Side-chain changes in a nanobody modelled against an actinomycete DUF6881 protein

The target was a DUF6881 domain-containing protein from Actinomycetes, with the sequence: MEYIRVDWIHELEDEPVTYLSEIGEGRYEIRKVQIFRDGRTEWADAEHETATVGLSEIPFLSLEEIDSQSEFVSSLISAEDFEQAWIRARES

The starting binder was a nanobody (VHH): EVQLVESGGGLVQPGGSLRLSCAASGFTFSDYGMAWFRQAPGKEREFVAESDRYRDTRYGASVVGRFTMSRDDSKNTVYLQMNSLRAEDTAVYYCAARDSKHYPFIPAYWGQGTLVTVSS

Folding the sequences together gives this model.
Amino acid sequence: MEYIRVDWIHELEDEPVTYLSEIGEGRYEIRKVQIFRDGRTEWADAEHETATVGLSEIPFLSLEEIDSQSEFVSSLISAEDFEQAWIRARES
Amino acid sequence: EVQLVESGGGLVQPGGSLRLSCAASGFTFSDYGMAWFRQAPGKEREFVAESDRYRDTRYGASVVGRFTMSRDDSKNTVYLQMNSLRAEDTAVYYCAARDSKHYPFIPAYWGQGTLVTVSS
């Protein structure tokens, strides 16, 4: 399991500013939390998606590939940090 | 069935211009962000341009000021006007589509690409 944070640098009100991803076998995304500028969150897993949030349908990009795009900054996070964000997203 | 078909690639001299097209089908075009990516031999895929679902455009740092993206919703088509081309613009150019639930850096659908070669 690998846990990835991607910050998206933009000025839009209706797009997420942070993505948190749990990456499993074959680099497929298992769980996702997305966080908006106002702190609102949305989440997805294999059994839950909406019109505005869903899992990546292809293997997740490497941090290098993501960072090559100037609007994004990626980093690794701990399983604990991801789980805390997951629980909070599910409670809201 | 989603399909993205790029066209307009070819050989062009440095300083020249080229216009790429991408015809889309199989989805409600107005609900998707459309993007261009490129990949040069031996390099990672690079973001070029996007017209998002709110119709705002954004460009990669290496092409800003030289490339212009536009879209024609009546034809389900996006265009990339490439001006002041340089040898480093040589790449396979891919059209991509992102719906509102997918990542902006990992589009849901990809075309097969069109080759652009900039050389004298």
């Amino acid at each position: 399991m690998e846990y990835i944070r991607v910050d998206w640098i933009h000025e839009l009100e209706d797009e997420p500013v942070t993505y948190l991803s749990e990456i499993g076998e074959g680099r497929y995304e298992i769980r996702k939390v997305q966080i908006f500028r106002d702190g609102r969150t949305e989440w997805a897993d294999a059994e839950h998606e909406t019109a505005t949030v869903g899992l990546s349908e292809i293997p997740f990009l490497s941090l290098e590939e993501i960072d090559s795009q100037s609007e994004f900054v990626s980093s690794l996070i701990s399983a604990e940090d991801f789980e805390q964000a997951w629980i909070r997203a599910r409670e809201s | 069935e989603v399909q993205l078909v790029e066209s307009g690639g070819g050989l062009v001299q440095p300083g020249g211009s080229l216009r790429l097209s991408c015809a889309a089908s199989g989805f409600t075009f107005s609900d998707y962000g459309m993007a261009w990516f490129r990949q040069a031999p031996g390099k990672e895929r690079e973001f070029v341009a996007e017209s998002d679902r709110y119709r705002d455009t954004r460009y990669g740092a290496s092409v800003v000021g030289r490339f212009t993206m536009s879209r024609d919703d009546s034809k389900n088509t996006v265009y990339l006007q490439m001006n002041s081309l340089r040898a480093e613009d040589t790449a396979v150019y891919y059209c991509a589509a992102r719906d509102s639930k997918h990542y902006p850096f990992i589009p849901a659908y990809w075309g097969q690409g069109t080759l652009v070669t900039v050389s004298s």

The site examined combined an acidic loop, Ile9 to Glu15, a second loop stretch from Glu49 to Leu61, and nearby strand and helix residues including Val6, Trp8, Tyr19, Ile66 and Phe72. Residues are numbered sequentially along each chain, without an antibody numbering scheme. All structures were computed, and the effect of each mutation was inferred from those predictions rather than measured. The starting nanobody, which had no reliable modelled placement on the target, served as the current lead until a variant surpassed it.

1. In the binder's CDR3, Arg98 was changed to Asn and Ile106 to Met; neither had contacts that could be assigned. Against the target, the variant was predicted to perform on par with the starting design. Its placement remained uncertain, leaving no interface to interpret, and both mutations were dropped.

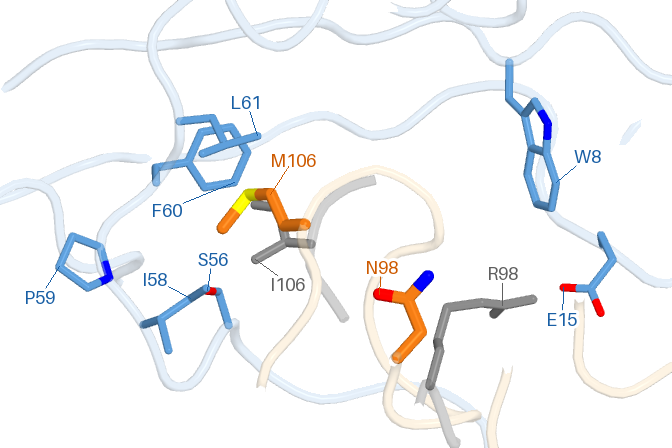
Arg98 to Asn and Ile106 to Met near target Trp8, Glu15 and Phe60, with old side chains in gray, new ones in orange and target residues in blue. Dashes in these pictures mark polar contacts in a single prediction; the text counts only contacts that most of the models share.

2. Binder Arg58, in CDR2, was changed to Tyr and Ile106 to Gly, again with no defined contacts beforehand. The computation gave much tighter binding, and the variant became the current lead. Tyr58 lay against target His10, Glu11 and Leu12, while Gly106 only grazed target Gln69 and Phe72. The ring may have supplied a broad packing surface, and glycine may have made room for CDR3, but their contributions could not be separated.

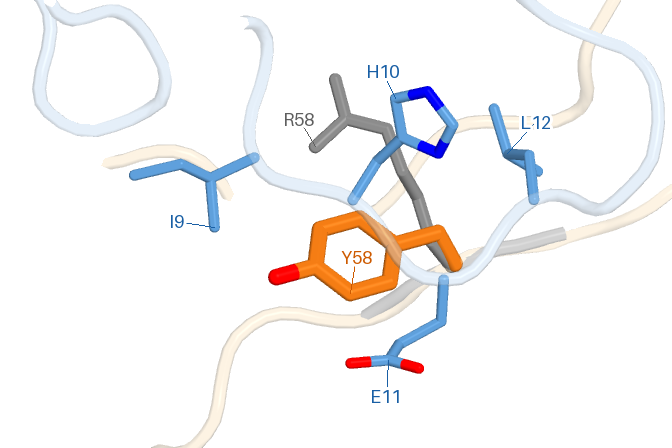
Arg58 to Tyr beside target His10, Glu11 and Leu12, with the old binder superposed on the new pose.

3. Two CDR2 mutations were made: Glu50 to Val, at a residue near the like-charged target Glu71, and Tyr54 to His, at one resting on target Asp14 and Glu15. The binding prediction was greatly weakened relative to the current lead. Val50 reached target Leu12, but His54 retained only Asp14, and binder Arg53 lost its packing on target Glu15 and its hydrogen bond to the target Thr52 backbone. These losses may have outweighed any relief of repulsion.

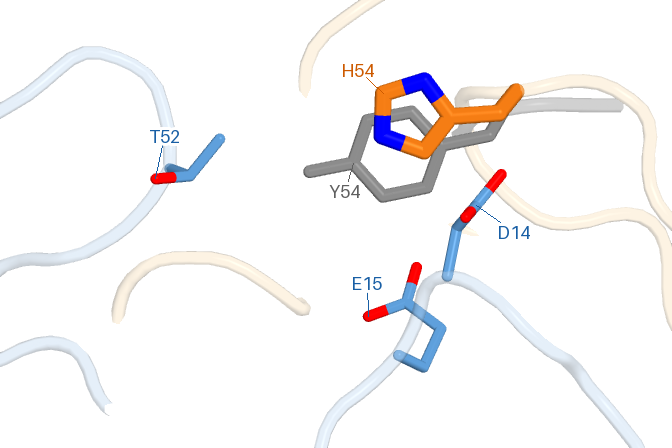
Tyr54 to His with target Asp14, Glu15 and Thr52.

4. Binder Ser100, which brushed target Glu15, was changed to Arg, and Phe105 to Asn. Phe105 had sat among target Val6, Tyr19, Phe60, Ile66 and Phe72, its backbone hydrogen-bonded to Gln69. Against the target, the variant was expected to perform far worse than the current lead. The pose shifted, with Arg100 forming a salt bridge to target Glu15 and Asn105 hydrogen-bonding to target Ser56 and the backbone of Ile58, Pro59 and Leu61. These polar contacts probably could not replace a ring buried in a hydrophobic pocket.

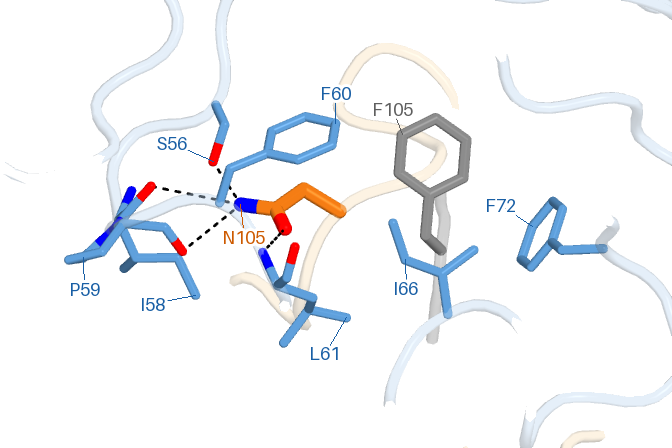
Phe105 to Asn with target Ser56, Phe60, Ile66 and Phe72.

5. Binder Tyr54, lying on target Asp14 and Glu15, was changed to His, and Thr57, at the edge of target Leu12, to Val. Computed binding was much weaker. Val57 stayed peripheral, whereas His54 and binder Arg53 both lost their packing on target Glu15, as in step 3. The recurrence suggested that the larger tyrosine ring helped seat CDR2 on the acidic loop.

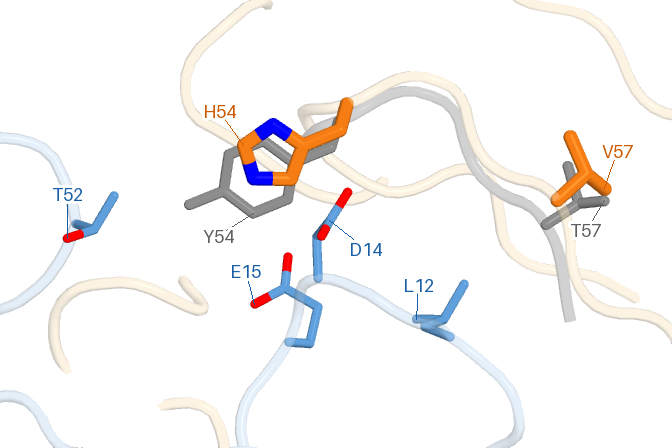
Tyr54 to His and Thr57 to Val with target Leu12, Asp14 and Glu15.

6. Binder Asp52, touching target Leu12 and the like-charged Glu15, was changed to Trp, and Pro104, packed against target Trp8 and Tyr19, to Lys. The predicted interaction was greatly weakened relative to the current lead, and no dependable pose emerged. Tryptophan may have crowded the loop, or lysine may have been a poor substitute for a compact, rigid residue beside two aromatic rings.

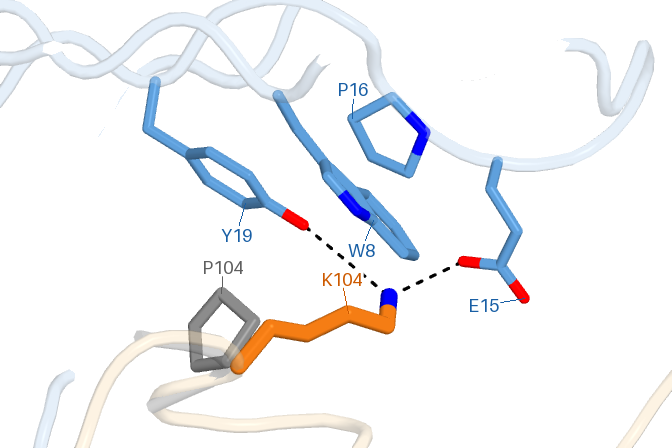
Pro104 to Lys with target Trp8, Glu15 and Tyr19.

7. Binder Asp56, close to the negative charge of target Asp14, was changed to Trp, and Phe105, in the hydrophobic pocket, to Tyr. The variant was predicted to perform far worse against the target than the current lead. It could not be placed with confidence. A hydroxyl in a nonpolar pocket and a bulky indole beside the loop were both plausible causes.

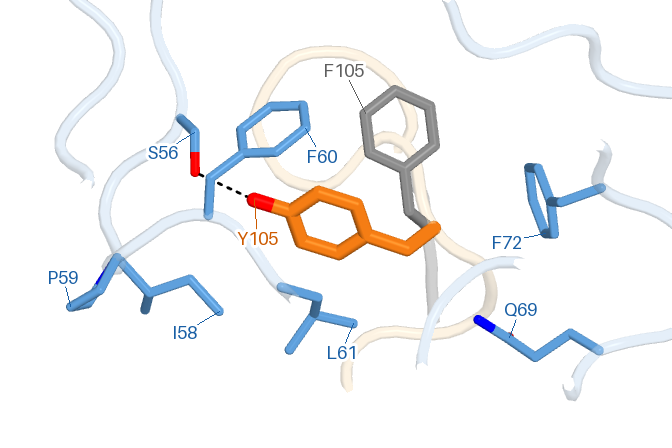
Phe105 to Tyr with target Phe60, Leu61, Gln69 and Phe72.

8. Binder Asp56, near target Asp14, was changed to Ser, and Ser100, in light contact with target Glu15, to Ala. The calculation indicated tighter binding, and both mutations entered the current lead. Ser56 skimmed target Leu12 and Asp14, and Ala100 remained marginal. Removing a carboxylate from beside an acidic loop was the likelier explanation, although neither mutation was tested alone.

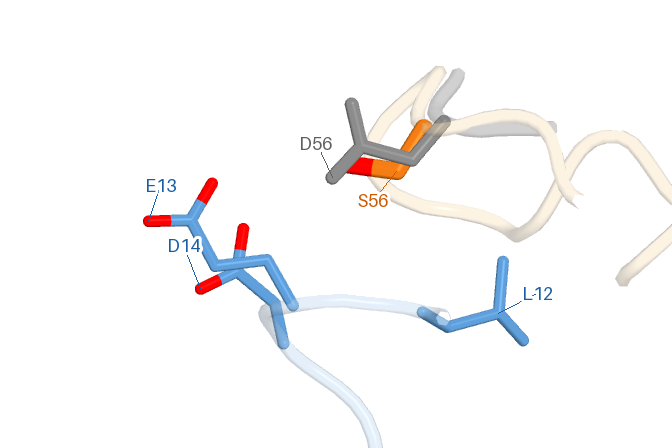
Asp56 to Ser with target Leu12, Glu13 and Asp14.

9. Binder Tyr54, on target Asp14 and Glu15, was changed to Asn, and Tyr103 to Trp. Tyr103 had covered target Ser56, Ile58 and Phe60 and hydrogen-bonded to the Leu61 backbone. Modelled binding fell far below that of the current lead. Asn54 scarcely reached Asp14, while Trp103 added packing on Leu61 but lacked the hydrogen bond. Binder His102 also lost its backbone pairing with target Ser56, so both loops appeared less well seated.

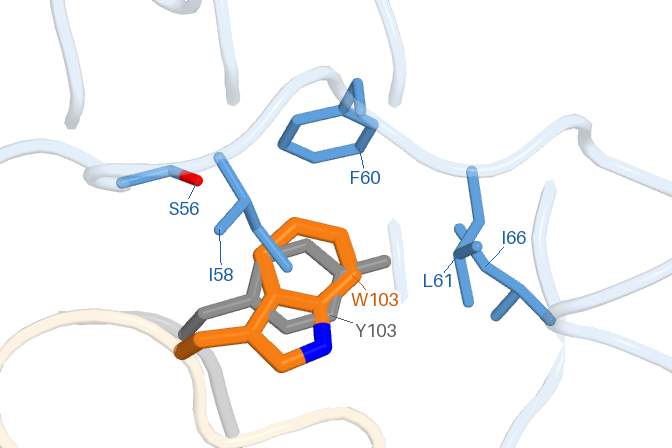
Tyr103 to Trp with target Ser56, Ile58, Phe60 and Leu61.

10. Binder Tyr58, set against target His10 to Leu12, was returned to Arg, and Phe105, in the hydrophobic pocket, was changed to Arg. Against the target, the variant was expected to perform far worse than the current lead, and its position became uncertain. Burying a charge at position 105 was probably costly enough that the result said little about Tyr58 itself.

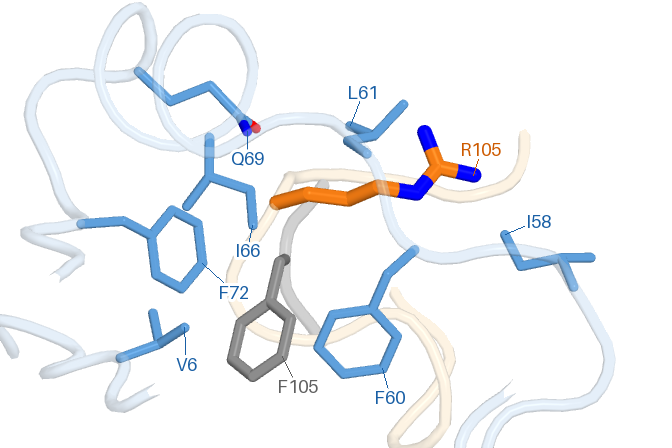
Phe105 to Arg with target Val6, Phe60, Ile66 and Phe72, the variant superposed on the earlier design's pose.

11. Binder Tyr54, which covered target Asp14 and Glu15, was changed to Gly, and Arg98, which lay on target Trp8 and formed a salt bridge with Glu71, to Ala. Much weaker binding was computed, with no credible placement. Each truncation presumably removed packing surface from one binding loop, and their effects could not be distinguished.

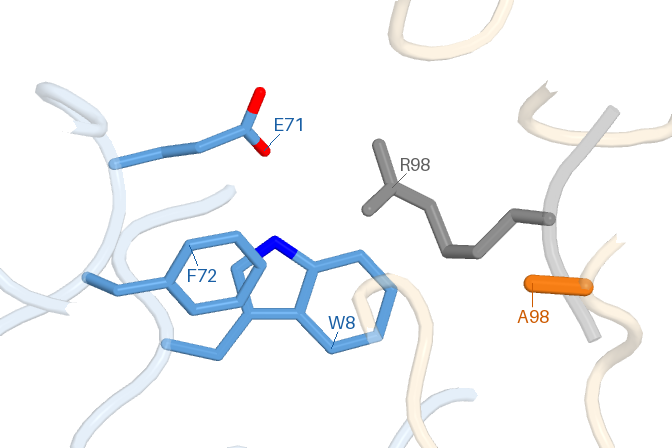
Arg98 to Ala with target Trp8, Glu71 and Phe72.

12. Binder His102 was changed to Asn, and Gly106, just touching target Gln69 and Phe72, to Gln. His102 had run along target Gly54, Leu55 and Glu57, with hydrogen bonds to Lys32, Ser56 and Glu57. The binding prediction was greatly weakened relative to the current lead. In a shifted pose, Asn102 only brushed target Ser56 and Ile58, while Gln106 packed on Ile58 and Leu61 and bonded to the target backbone. Losing the network around His102, or adding bulk at 106, may have displaced CDR3.

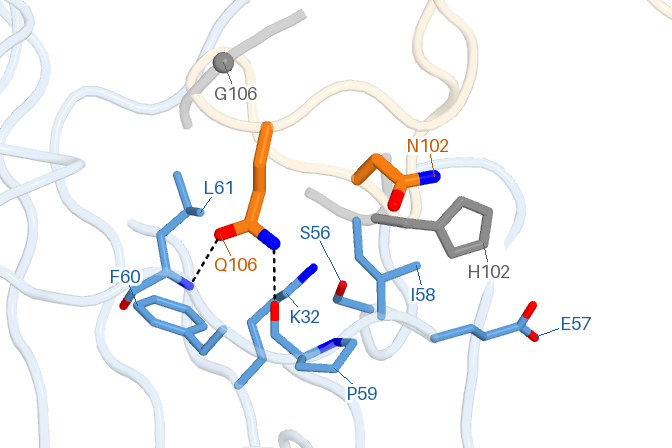
His102 to Asn and Gly106 to Gln with target Lys32, Ser56, Glu57, Ile58 and Leu61.

13. Binder Phe105, enclosed by target Val6, Tyr19, Phe60, Ile66 and Phe72, was changed to Met. The variant was predicted to perform worse against the target than the current lead. Met105 kept Val6, Phe60, Ile66 and the backbone bond to Gln69, but lost Tyr19 and Phe72. A flexible hydrophobic chain apparently filled this aromatic pocket less completely than a phenyl ring.

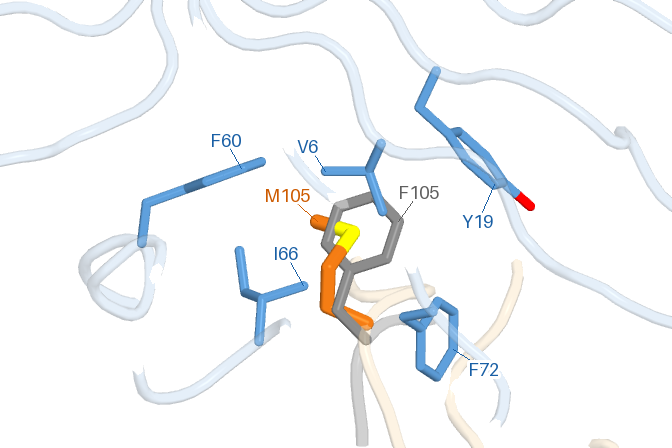
Phe105 to Met with target Val6, Tyr19, Phe60, Ile66 and Phe72.

14. Binder Tyr103, packed on target Ser56, Ile58 and Phe60 and bonded to the Leu61 backbone, was changed to Lys. Computed binding was far weaker, and no reliable pose remained. Although the target was acidic overall, this patch was largely nonpolar and probably required the flat ring. Together with step 9, the result suggested that tyrosine's size and hydrogen bond also mattered.

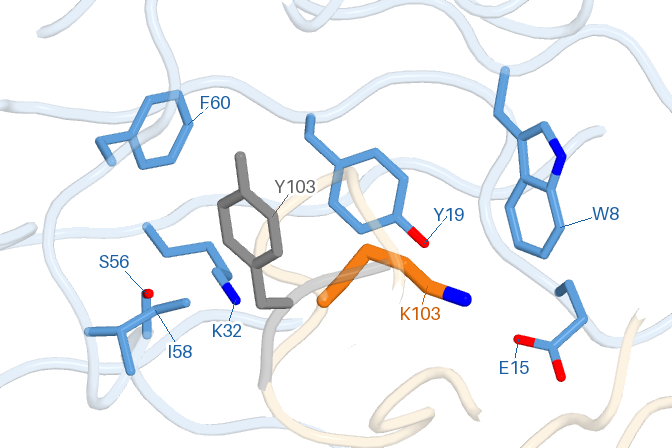
Tyr103 to Lys with target Ser56, Ile58 and Phe60.

15. Binder Asp52, in contact with target Leu12 and the like-charged Glu15, was changed to Ser. Predicted binding improved, and this variant became the current lead. Ser52 kept the Leu12 contact and hydrogen-bonded to target Asp14, as binder Ser56 now did too. A small hydroxyl side chain seemed to exchange repulsion for a hydrogen bond without the bulk tried in step 6.

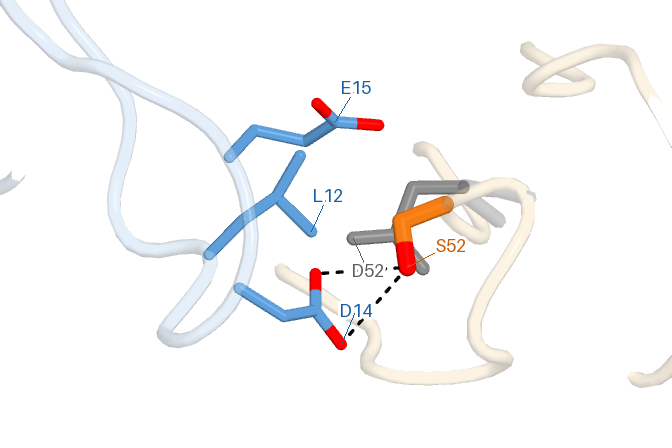
Asp52 to Ser with target Leu12, Asp14 and Glu15.

16. Binder Thr57, on the fringe of target Leu12, was changed to Leu. Against the target, the variant was expected to perform on par with the current lead, and it was not retained. Leu57 made no closer contact, suggesting a position with little to pack against. Binder His102 lost its hydrogen bond to target Glu57 without evident cost.

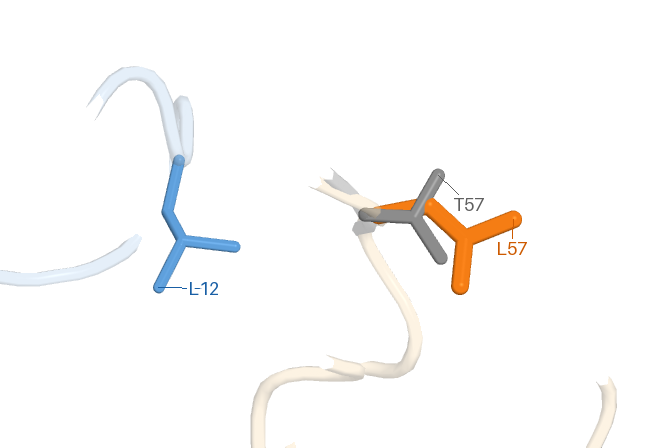
Thr57 to Leu beside target Leu12.

17. Binder Gly106, lightly touching target Gln69 and Phe72, was changed to Ala. Computed binding was essentially unaltered, and glycine was kept. Ala106 grazed target Leu61 and Gln69. Binder Phe47 gained packing on target Glu71 and binder Tyr103 on target Leu61, while the Arg98 salt bridge and the contact of Phe105 with target Ile66 disappeared. A methyl group was apparently accommodated through offsetting adjustments.

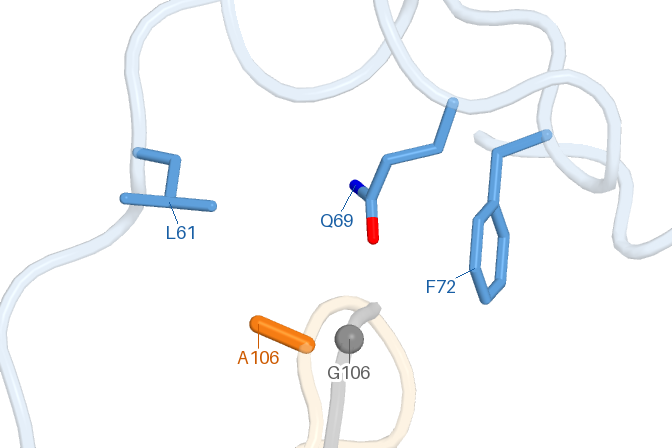
Gly106 to Ala with target Leu61, Gln69 and Phe72.

18. Binder Arg53 was changed to Lys, and the pocket residue Phe105 to Leu. Arg53 had packed on target Glu15 and Thr52, forming a salt bridge with the former and a hydrogen bond to the backbone of the latter. The binding prediction was greatly weakened relative to the current lead. Lys53 only skirted target Ala51, and Leu105 kept the pocket contacts except Tyr19. Positive charge alone seemed unable to replace arginine's branched hydrogen-bonding group, although the smaller pocket residue may have shared the cost.

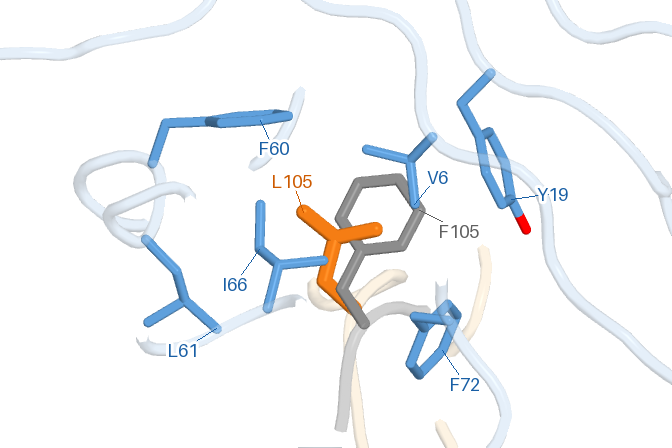
Phe105 to Leu with target Val6, Tyr19, Phe60, Ile66 and Phe72.

The best design overall came from step 15 and carried Ser52, Ser56, Tyr58, Ala100 and Gly106. It had a confidently modelled interface and was predicted to bind far better than the starting nanobody. Its sequence was: EVQLVESGGGLVQPGGSLRLSCAASGFTFSDYGMAWFRQAPGKEREFVAESSRYRSTYYGASVVGRFTMSRDDSKNTVYLQMNSLRAEDTAVYYCAARDAKHYPFGPAYWGQGTLVTVSS

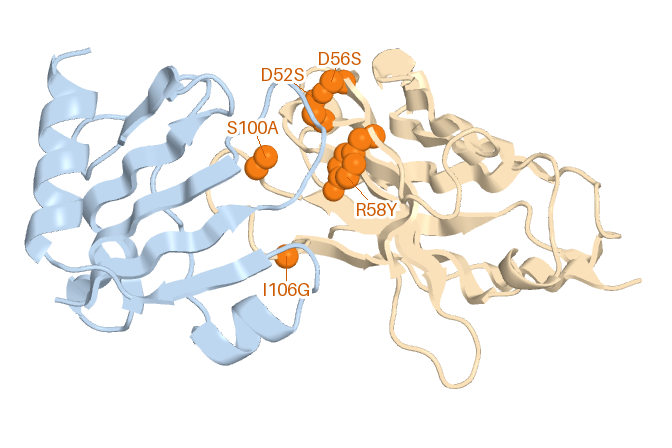
The final complex, with the target in pale blue, the binder in pale orange and side chains that differ from the start as orange spheres.

The predictions favored an interface carried by CDR3 and supported by CDR2. In the binder's CDR3, they favored Phe105 in the hydrophobic pocket, Tyr103 over target Ile58 and Phe60, and a compact Pro104 against target Trp8 and Tyr19, with glycine or alanine at 106. Binder His102 paired with the target backbone and Arg98 bridged to target Glu71, though these two and Pro104 were only mutated in combination. Binder Lys101, never varied, added a salt bridge to target Glu49 and several backbone hydrogen bonds.

Along the acidic loop, the models favored small, neutral hydrogen-bond donors at binder positions 52 and 56, arginine at 53 and tyrosine at 54 and 58, while extra hydrophobic bulk at 57 offered nothing. They argued against carboxylates facing target Asp14 and Glu15, smaller side chains at 54, and charged or polar replacements for the rings at 103 and 105, even on so acidic a target.